# Minibinder variants against a putative bacterial pre-16S rRNA nuclease

Target, the putative pre-16S rRNA nuclease: MRILAIDYGRKKCGIAITDKENKVVIPYGIIKTSEIFEKLKEIINQKGIKKIVIGLPLSLSGKEVEITKDVYNFKEKIEKKFHLEVILFDERMTSKIFKEKNSDDLSAMVILENYLKFSKIQKSS

Starting binder: GEPFETNLSPKEILELAYYIILKYGITSEERLEDIISEMPFERIRRRYYAAFKKAFDEIKRLAQ

Computed backbone of the complex, before any changes:
Amino acid sequence: MRILAIDYGRKKCGIAITDKENKVVIPYGIIKTSEIFEKLKEIINQKGIKKIVIGLPLSLSGKEVEITKDVYNFKEKIEKKFHLEVILFDERMTSKIFKEKNSDDLSAMVILENYLKFSKIQKSS
Amino acid sequence: GEPFETNLSPKEILELAYYIILKYGITSEERLEDIISEMPFERIRRRYYAAFKKAFDEIKRLAQ
């Protein structure tokens, strides 16, 4: 079951995927948000994506911020267009891979790595 | 399709290569090439391949 993660932004989205063995998380690049549905269709078909994880932006106290509504709308559009399971995953504890900041595709990679780690803990217990 | 973009510097791409190889325990060149082949397209893959090959060879050398 291959999974795609999205770090959603109003102008650009970062993308990460699991590899064909569904074991390694790979940053997959940055896509203009205006082109996201066309590019997702290509990726989903070419890679056999079965699930999408989208980072859920919240304030540190857990309150919704302005872009949170855009993410909810984006999830709904993906579900209607692609008929795939879409999971919103809390971004509040996103770690850095580099000293300064992650690029959007690395942020998506961290979202996907954290989602997979959380899911393994739930299943193994 | 059209190439995807990345904003990573050459140094950051190399750091990412070390991160992936070490985190996921990539020990064979065949596995490395499979992973790189998954990356989107020509310009990005070429930049990543050079960095990943360099990191892989260095890690292999240090392990010997």

All structures and effects described here were predicted by comparing modelled complexes, and none was measured.

## 1. Y24->V

The change Y24->V was strongly disfavored by the calculation. In helix 1 of the starting binder, Y24 rested against target V24 and hydrogen-bonded to target E113. With valine, the binder could no longer be placed reliably on the target. The short side chain had neither the reach nor the hydroxyl of tyrosine, which probably cost the design an anchor. The starting binder remained the current lead.

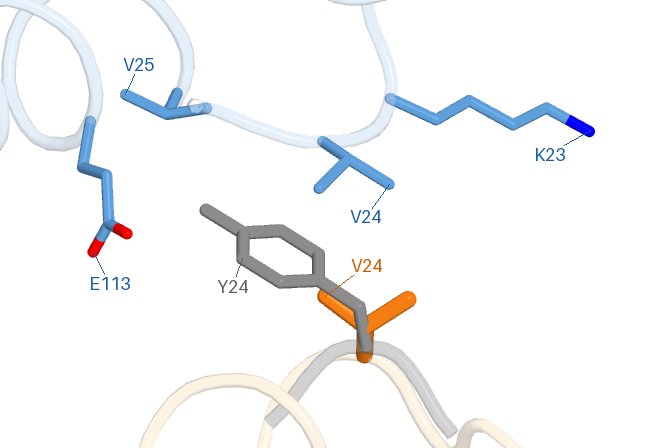
Binder Y24->V near target K23, V24, V25 and E113, with the old side chain in gray, the new one in orange and target residues in blue. Only one of the repeated predictions is pictured each time, with dashes for its possible hydrogen bonds; only those that persist from model to model count as bonds in the text.

## 2. R31->E and E38->D

Predicted affinity decreased when R31->E and E38->D were made together in helix 2. Binder R31 had formed salt bridges with target D19 and E21, whereas E31, now sharing their charge, held no stable contact. Binder D38 kept the salt bridges to target R2 and K47, but lost glutamate's contact with target I26 and its hydrogen bond to the target K20 backbone. Binder I35 also left target I26. Either change could have been responsible, and both were dropped.

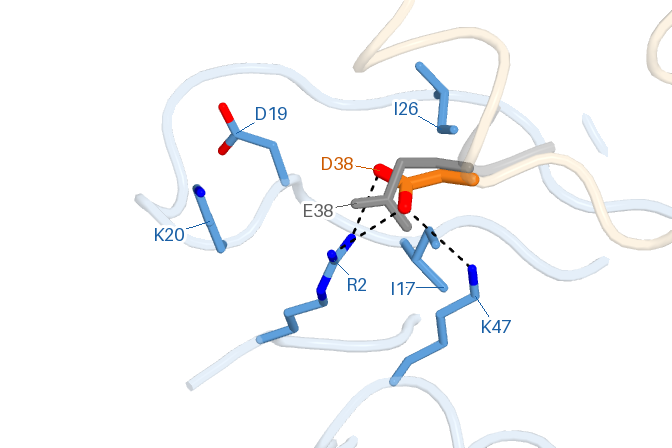
Binder E38->D among target R2, I17, D19, K20, I26 and K47.

## 3. P40->W

P40->W, in the loop after helix 2, was predicted to be very damaging. Tryptophan lay against target Y28, as proline had. Elsewhere, binder L8 gained target S103, but binder E15, I20 and R31 lost their packing against target F98, M109 and E21, respectively. Replacing a compact, rigid residue with a bulky one may have shifted how the binder sat. Proline was kept.

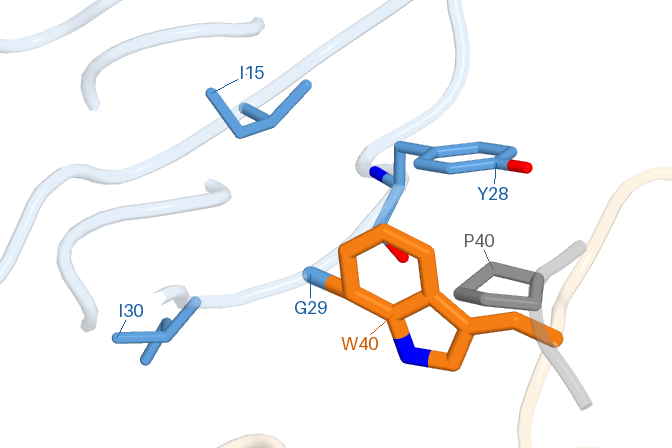
Binder P40->W beside target I15, Y28, G29 and I30.

## 4. Y24->L

With Y24->L, the modelled interface deteriorated sharply. As with valine, no trustworthy binding mode emerged to replace the one in which binder Y24 touched target V24 and E113. A larger aliphatic side chain was thus no substitute, suggesting that the aromatic ring, its hydroxyl or both were needed. Tyrosine stayed.

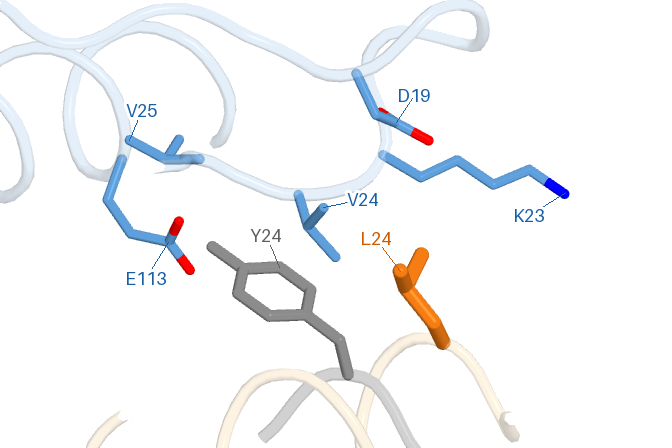
Binder Y24->L near target D19, K23, V24, V25 and E113.

## 5. E5->Y

The calculation favored E5->Y, in the binder's N-terminal loop. E5 had contributed only backbone hydrogen bonding to I30, on a target strand. Y5 preserved this and also laid its side chain against I30, a hydrophobic partner better suited to a ring than to a carboxylate. Nearby, binder P3 gained target I31, and binder F4 gained target I15 and G29. Binder E15 lost target F98 and binder L16 lost target L106, but the closer fit of the loop apparently outweighed this. The variant became the current lead.

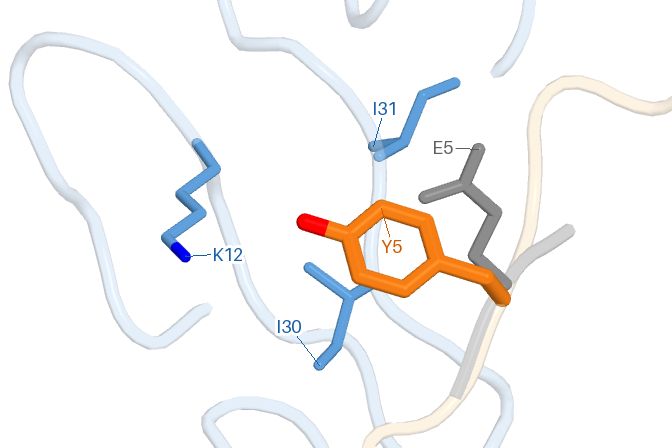
Binder E5->Y alongside target K12, I30 and I31.

## 6. I35->L

I35->L was predicted to be tolerated, without a clear gain. From helix 2, isoleucine had touched target V24 and I26. Leucine kept V24 and traded I26 for D19, while binder R31 stopped packing against target E21. Either isomer seemed able to cover this hydrophobic patch, and the current lead was unchanged.

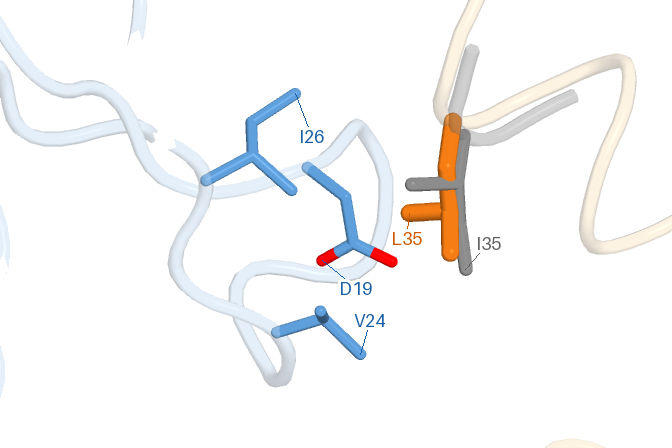
Binder I35->L facing target D19, V24 and I26.

## 7. T6->R

Predicted affinity fell steeply with T6->R. Threonine, in the N-terminal loop, had hydrogen-bonded to target D105. Arginine lost that bond and brought its positive charge close to target K12. Binder F4 also lost target I15 and G29, and binder N7 lost target I30. Repulsion probably loosened the loop, and although binder E15 and L16 regained target F98 and L106, this did not compensate. The change was discarded.

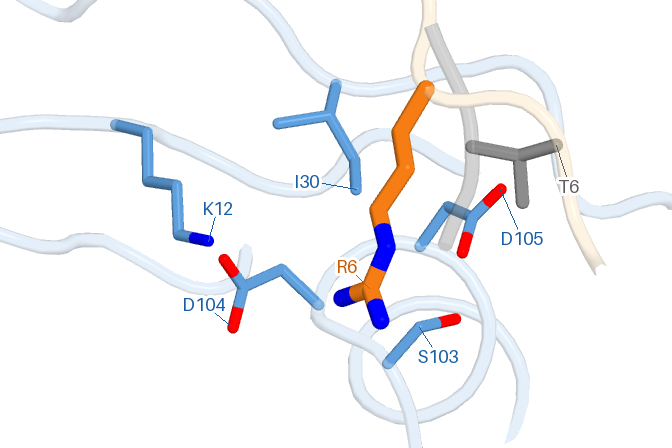
Binder T6->R near target K12, I30, S103, D104 and D105.

## 8. L16->Y

L16->Y, in helix 1, left predicted affinity about the same. Leucine had sat against target P27, F98 and M109. Tyrosine kept P27 and M109, gave up F98 and hydrogen-bonded to the backbone of target V25. The N-terminal loop rearranged its contacts too: binder P3 moved from target I31 to K32 and E35, and binder L8 reached target P27, while binder F4 lost target I15 and binder N7 lost its hydrogen bond to target S103. Gains and losses seemed to cancel, and leucine was retained.

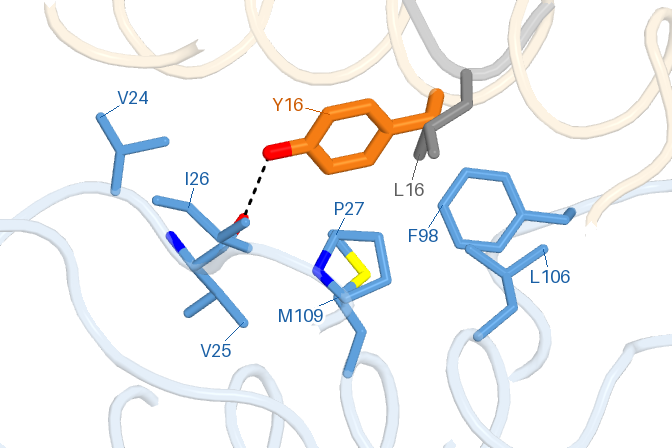
Binder L16->Y among target V24, V25, I26, P27, F98, L106 and M109.

## 9. I36->V and M39->L

The modelled interface improved with the pair I36->V and M39->L. Binder position 36, in helix 2, had no lasting target contact with either side chain. In the following loop, M39 had only grazed target P27 and Y28, whereas L39 settled against Y28. The less flexible leucine may have fitted this surface better, but an indirect effect of V36 could not be excluded. Both changes entered the current lead.

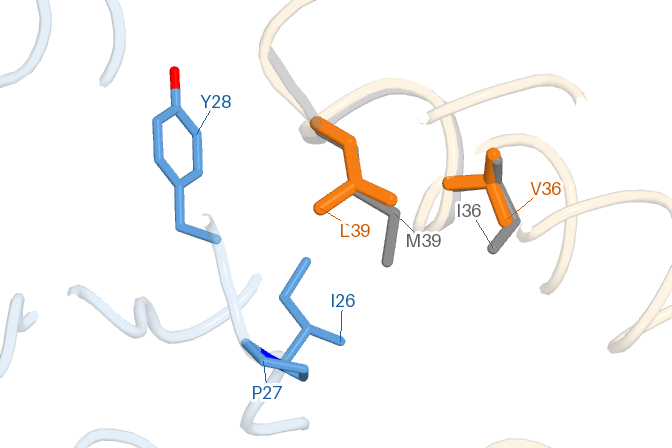
Binder M39->L and I36->V, shown with target I26, P27 and Y28.

## 10. E2->P

E2->P, near the binder's N-terminus, was predicted to be harmful. Glutamate had made no persistent contact, while proline touched target I31 and E35 and formed a backbone hydrogen bond with target K39. However, binder P3 lost target I31 and binder Y19 lost target F98. The new proline may partly have displaced its neighbor, though the contacts did not fully explain the decline. It was not adopted.

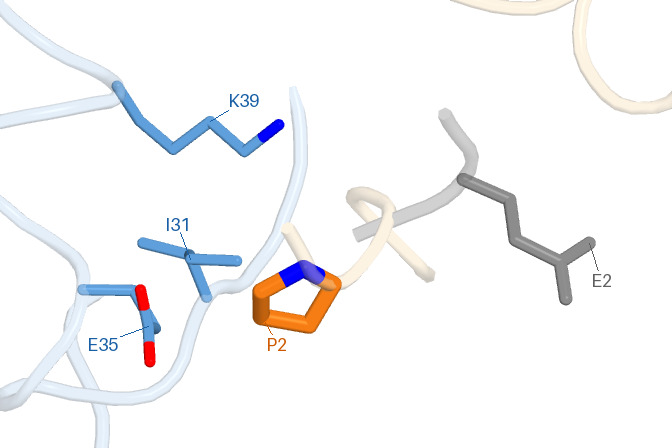
Binder E2->P near target I31, E35 and K39, with the old binder superimposed on the new pose.

## 11. L8->M

The calculation was essentially indifferent to L8->M. In the N-terminal loop, leucine had contacted target S103 and L106. Methionine kept L106 and reached P27 in place of S103. One nonpolar side chain appeared to serve as well as the other, so the current lead kept leucine.

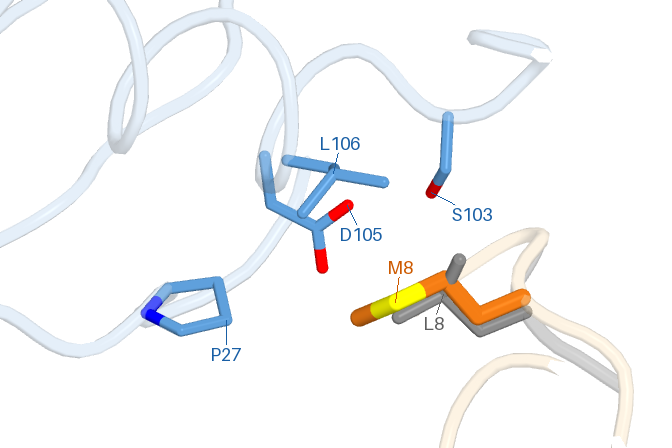
Binder L8->M beside target P27, S103, D105 and L106.

## 12. L8->H

L8->H was disfavored by the calculation. Histidine still touched target L106 and added a hydrogen bond to target D105, but lost leucine's contact with target S103. Further along the loop, binder P3 and F4 both lost target K39, and F4 also lost target I15. A polar ring seemed to seat this loop less well than leucine or methionine, despite the new bond. The change was set aside.

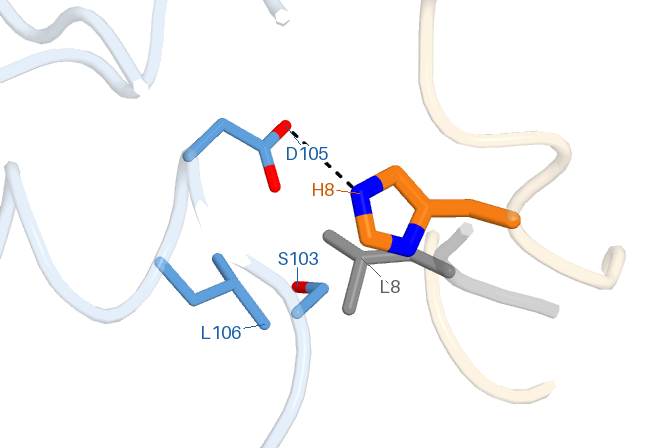
Binder L8->H beside target S103, D105 and L106.

## 13. P40->Y

A large decrease in predicted affinity followed P40->Y. Tyrosine maintained the contact with target Y28 and added a hydrogen bond to target E42, while binder L8 lost target S103. These small differences did not account for so large an effect. Together with the tryptophan result, it suggested that proline's compact shape or backbone constraint mattered. P40 remained.

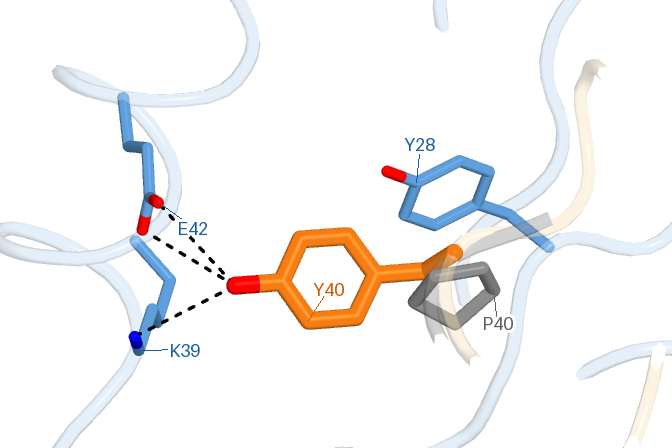
Binder P40->Y near target Y28, K39 and E42.

## 14. L8->M and E15->D

Combining L8->M with E15->D was predicted to be harmless, but no improvement. Binder M8 again exchanged target S103 for P27 while keeping L106. In helix 1, E15 had formed a salt bridge with target K101, which the shorter aspartate did not sustain. Since L8->M alone had been neutral, that salt bridge probably contributed little. Neither change was carried forward.

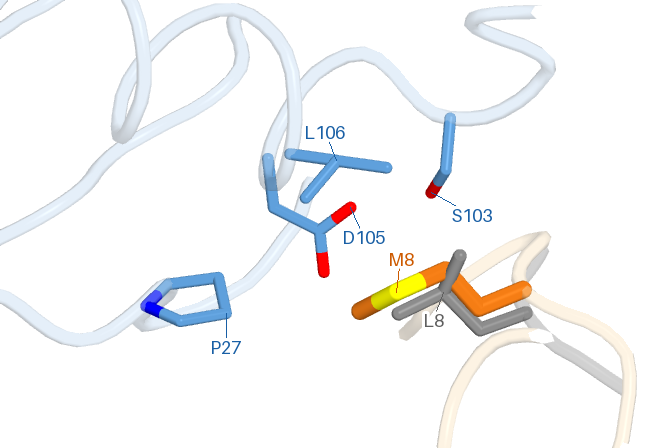
Binder L8->M, from the paired variant, with target P27, S103, D105 and L106.

## 15. I44->L

I44->L, in helix 3, was predicted to be advantageous. Isoleucine had no regular contact with the target, and leucine only brushed target Y28. However, binder Y48, one helical turn away, now rested on target P27. The benefit may therefore have been indirect, with leucine helping helix 3 settle against the target. This variant became the current lead.

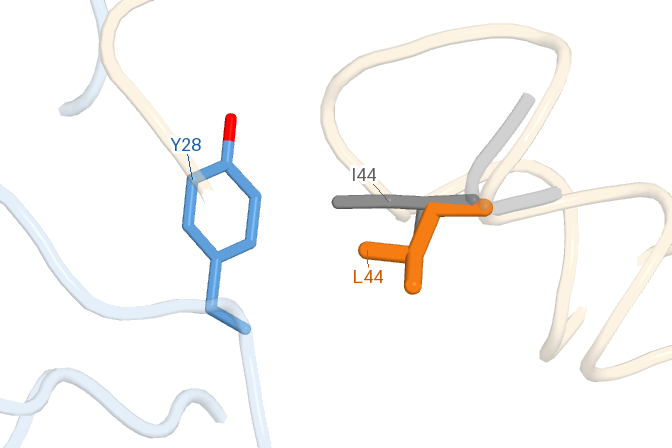
Binder I44->L near target Y28.

## 16. K23->N

The modelled interface was about as good after K23->N. Binder K23, in helix 1, had lain against target E113 without a salt bridge, and the shorter asparagine made only a glancing contact there. This packing seemed dispensable, perhaps because binder Y19 and Y24 already engaged E113. The current lead kept lysine.

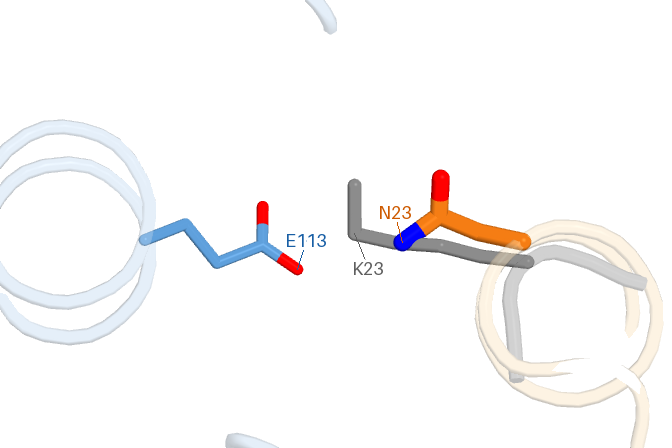
Binder K23->N facing target E113.

## 17. P3->F

Predicted affinity decreased with P3->F. Like proline, phenylalanine touched target I31 and K39, and it also reached target E35. Binder L39 regained a contact with target Y28 as well. The contacts offered no explanation for the decline, although losing proline may have left the N-terminal loop too flexible. The change was not kept.

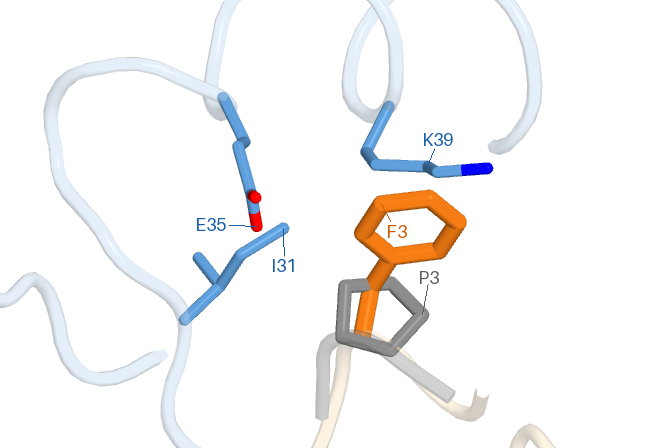
Binder P3->F against target I31, E35 and K39.

## 18. L16->N

L16->N was predicted to be severely damaging. Leucine had spanned target P27 and M109, while asparagine touched only M109. Binder N7 also lost its packing and backbone hydrogen bond with target S103, and binder Y48 lost target P27. Since tyrosine had been tolerated here, the site probably needed a sizeable hydrophobic surface that a small polar amide could not supply. Leucine was retained.

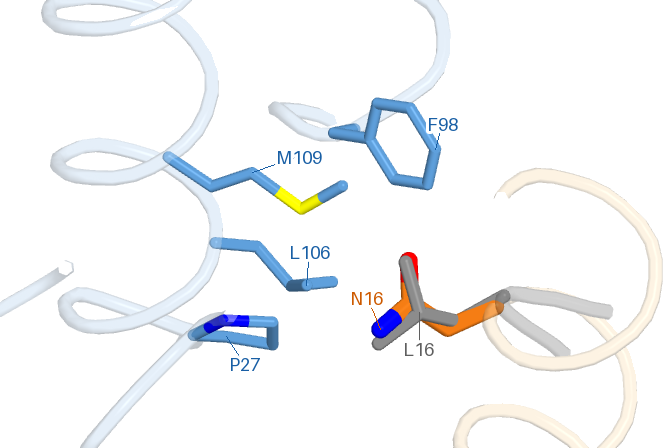
Binder L16->N among target P27, F98, L106 and M109.

## The best design and what the target favors

The best design was variant 15, which carried E5->Y, I36->V, M39->L and I44->L. Its interface was confidently modelled, and the calculation favored it strongly over the starting binder.

Final binder: GEPFYTNLSPKEILELAYYIILKYGITSEERLEDIVSELPFERLRRRYYAAFKKAFDEIKRLAQ

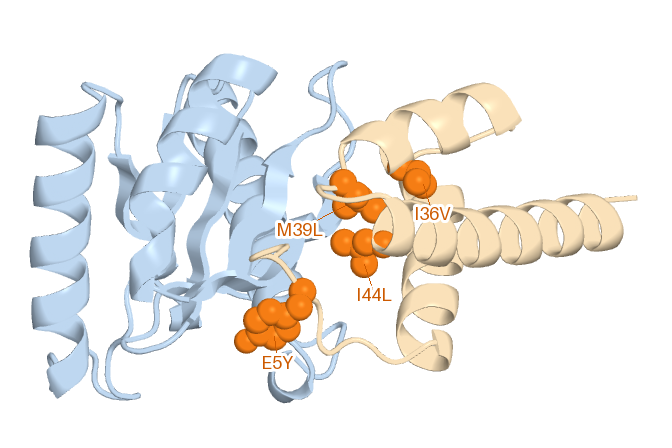
The whole final complex, with the target in pale blue, the binder in pale orange and side chains that differ from the start as orange spheres.

In the binder's N-terminal loop, the predictions favored P3 and F4 over target I31 and K39, with F4 also reaching I15, Y28, G29 and I43. They favored tyrosine at position 5 against target I30, a small hydrogen-bonding residue such as T6 near target S103 and D105, and leucine or methionine at position 8 against target L106.

In helix 1, they favored a large hydrophobic residue at position 16, covering target P27 and M109, and tyrosine at position 24, linking target V24 and E113. Binder Y19 also bonded to E113 but was never varied. Binder positions 15 and 23 appeared more forgiving.

In helix 2, the modelled interface relied on complementary charges: binder R31 with target D19 and E21, binder E38 with target R2 and K47, and the untested binder D34 with target K20. Isoleucine or leucine suited binder position 35. Further on, the predictions favored L39 (tested only with V36 and finally lying against target I26), P40 against target Y28, and L44, with which binder Y48 reached target P27.

The predictions argued against aliphatic replacements for binder Y24, a positive charge at position 6 near target K12, histidine at 8, asparagine at 16, proline at 2, aromatic replacements for P3 or P40, and R31->E combined with E38->D. An added contact or hydrogen bond often failed to raise predicted affinity, particularly when it cost a proline or disturbed packing elsewhere.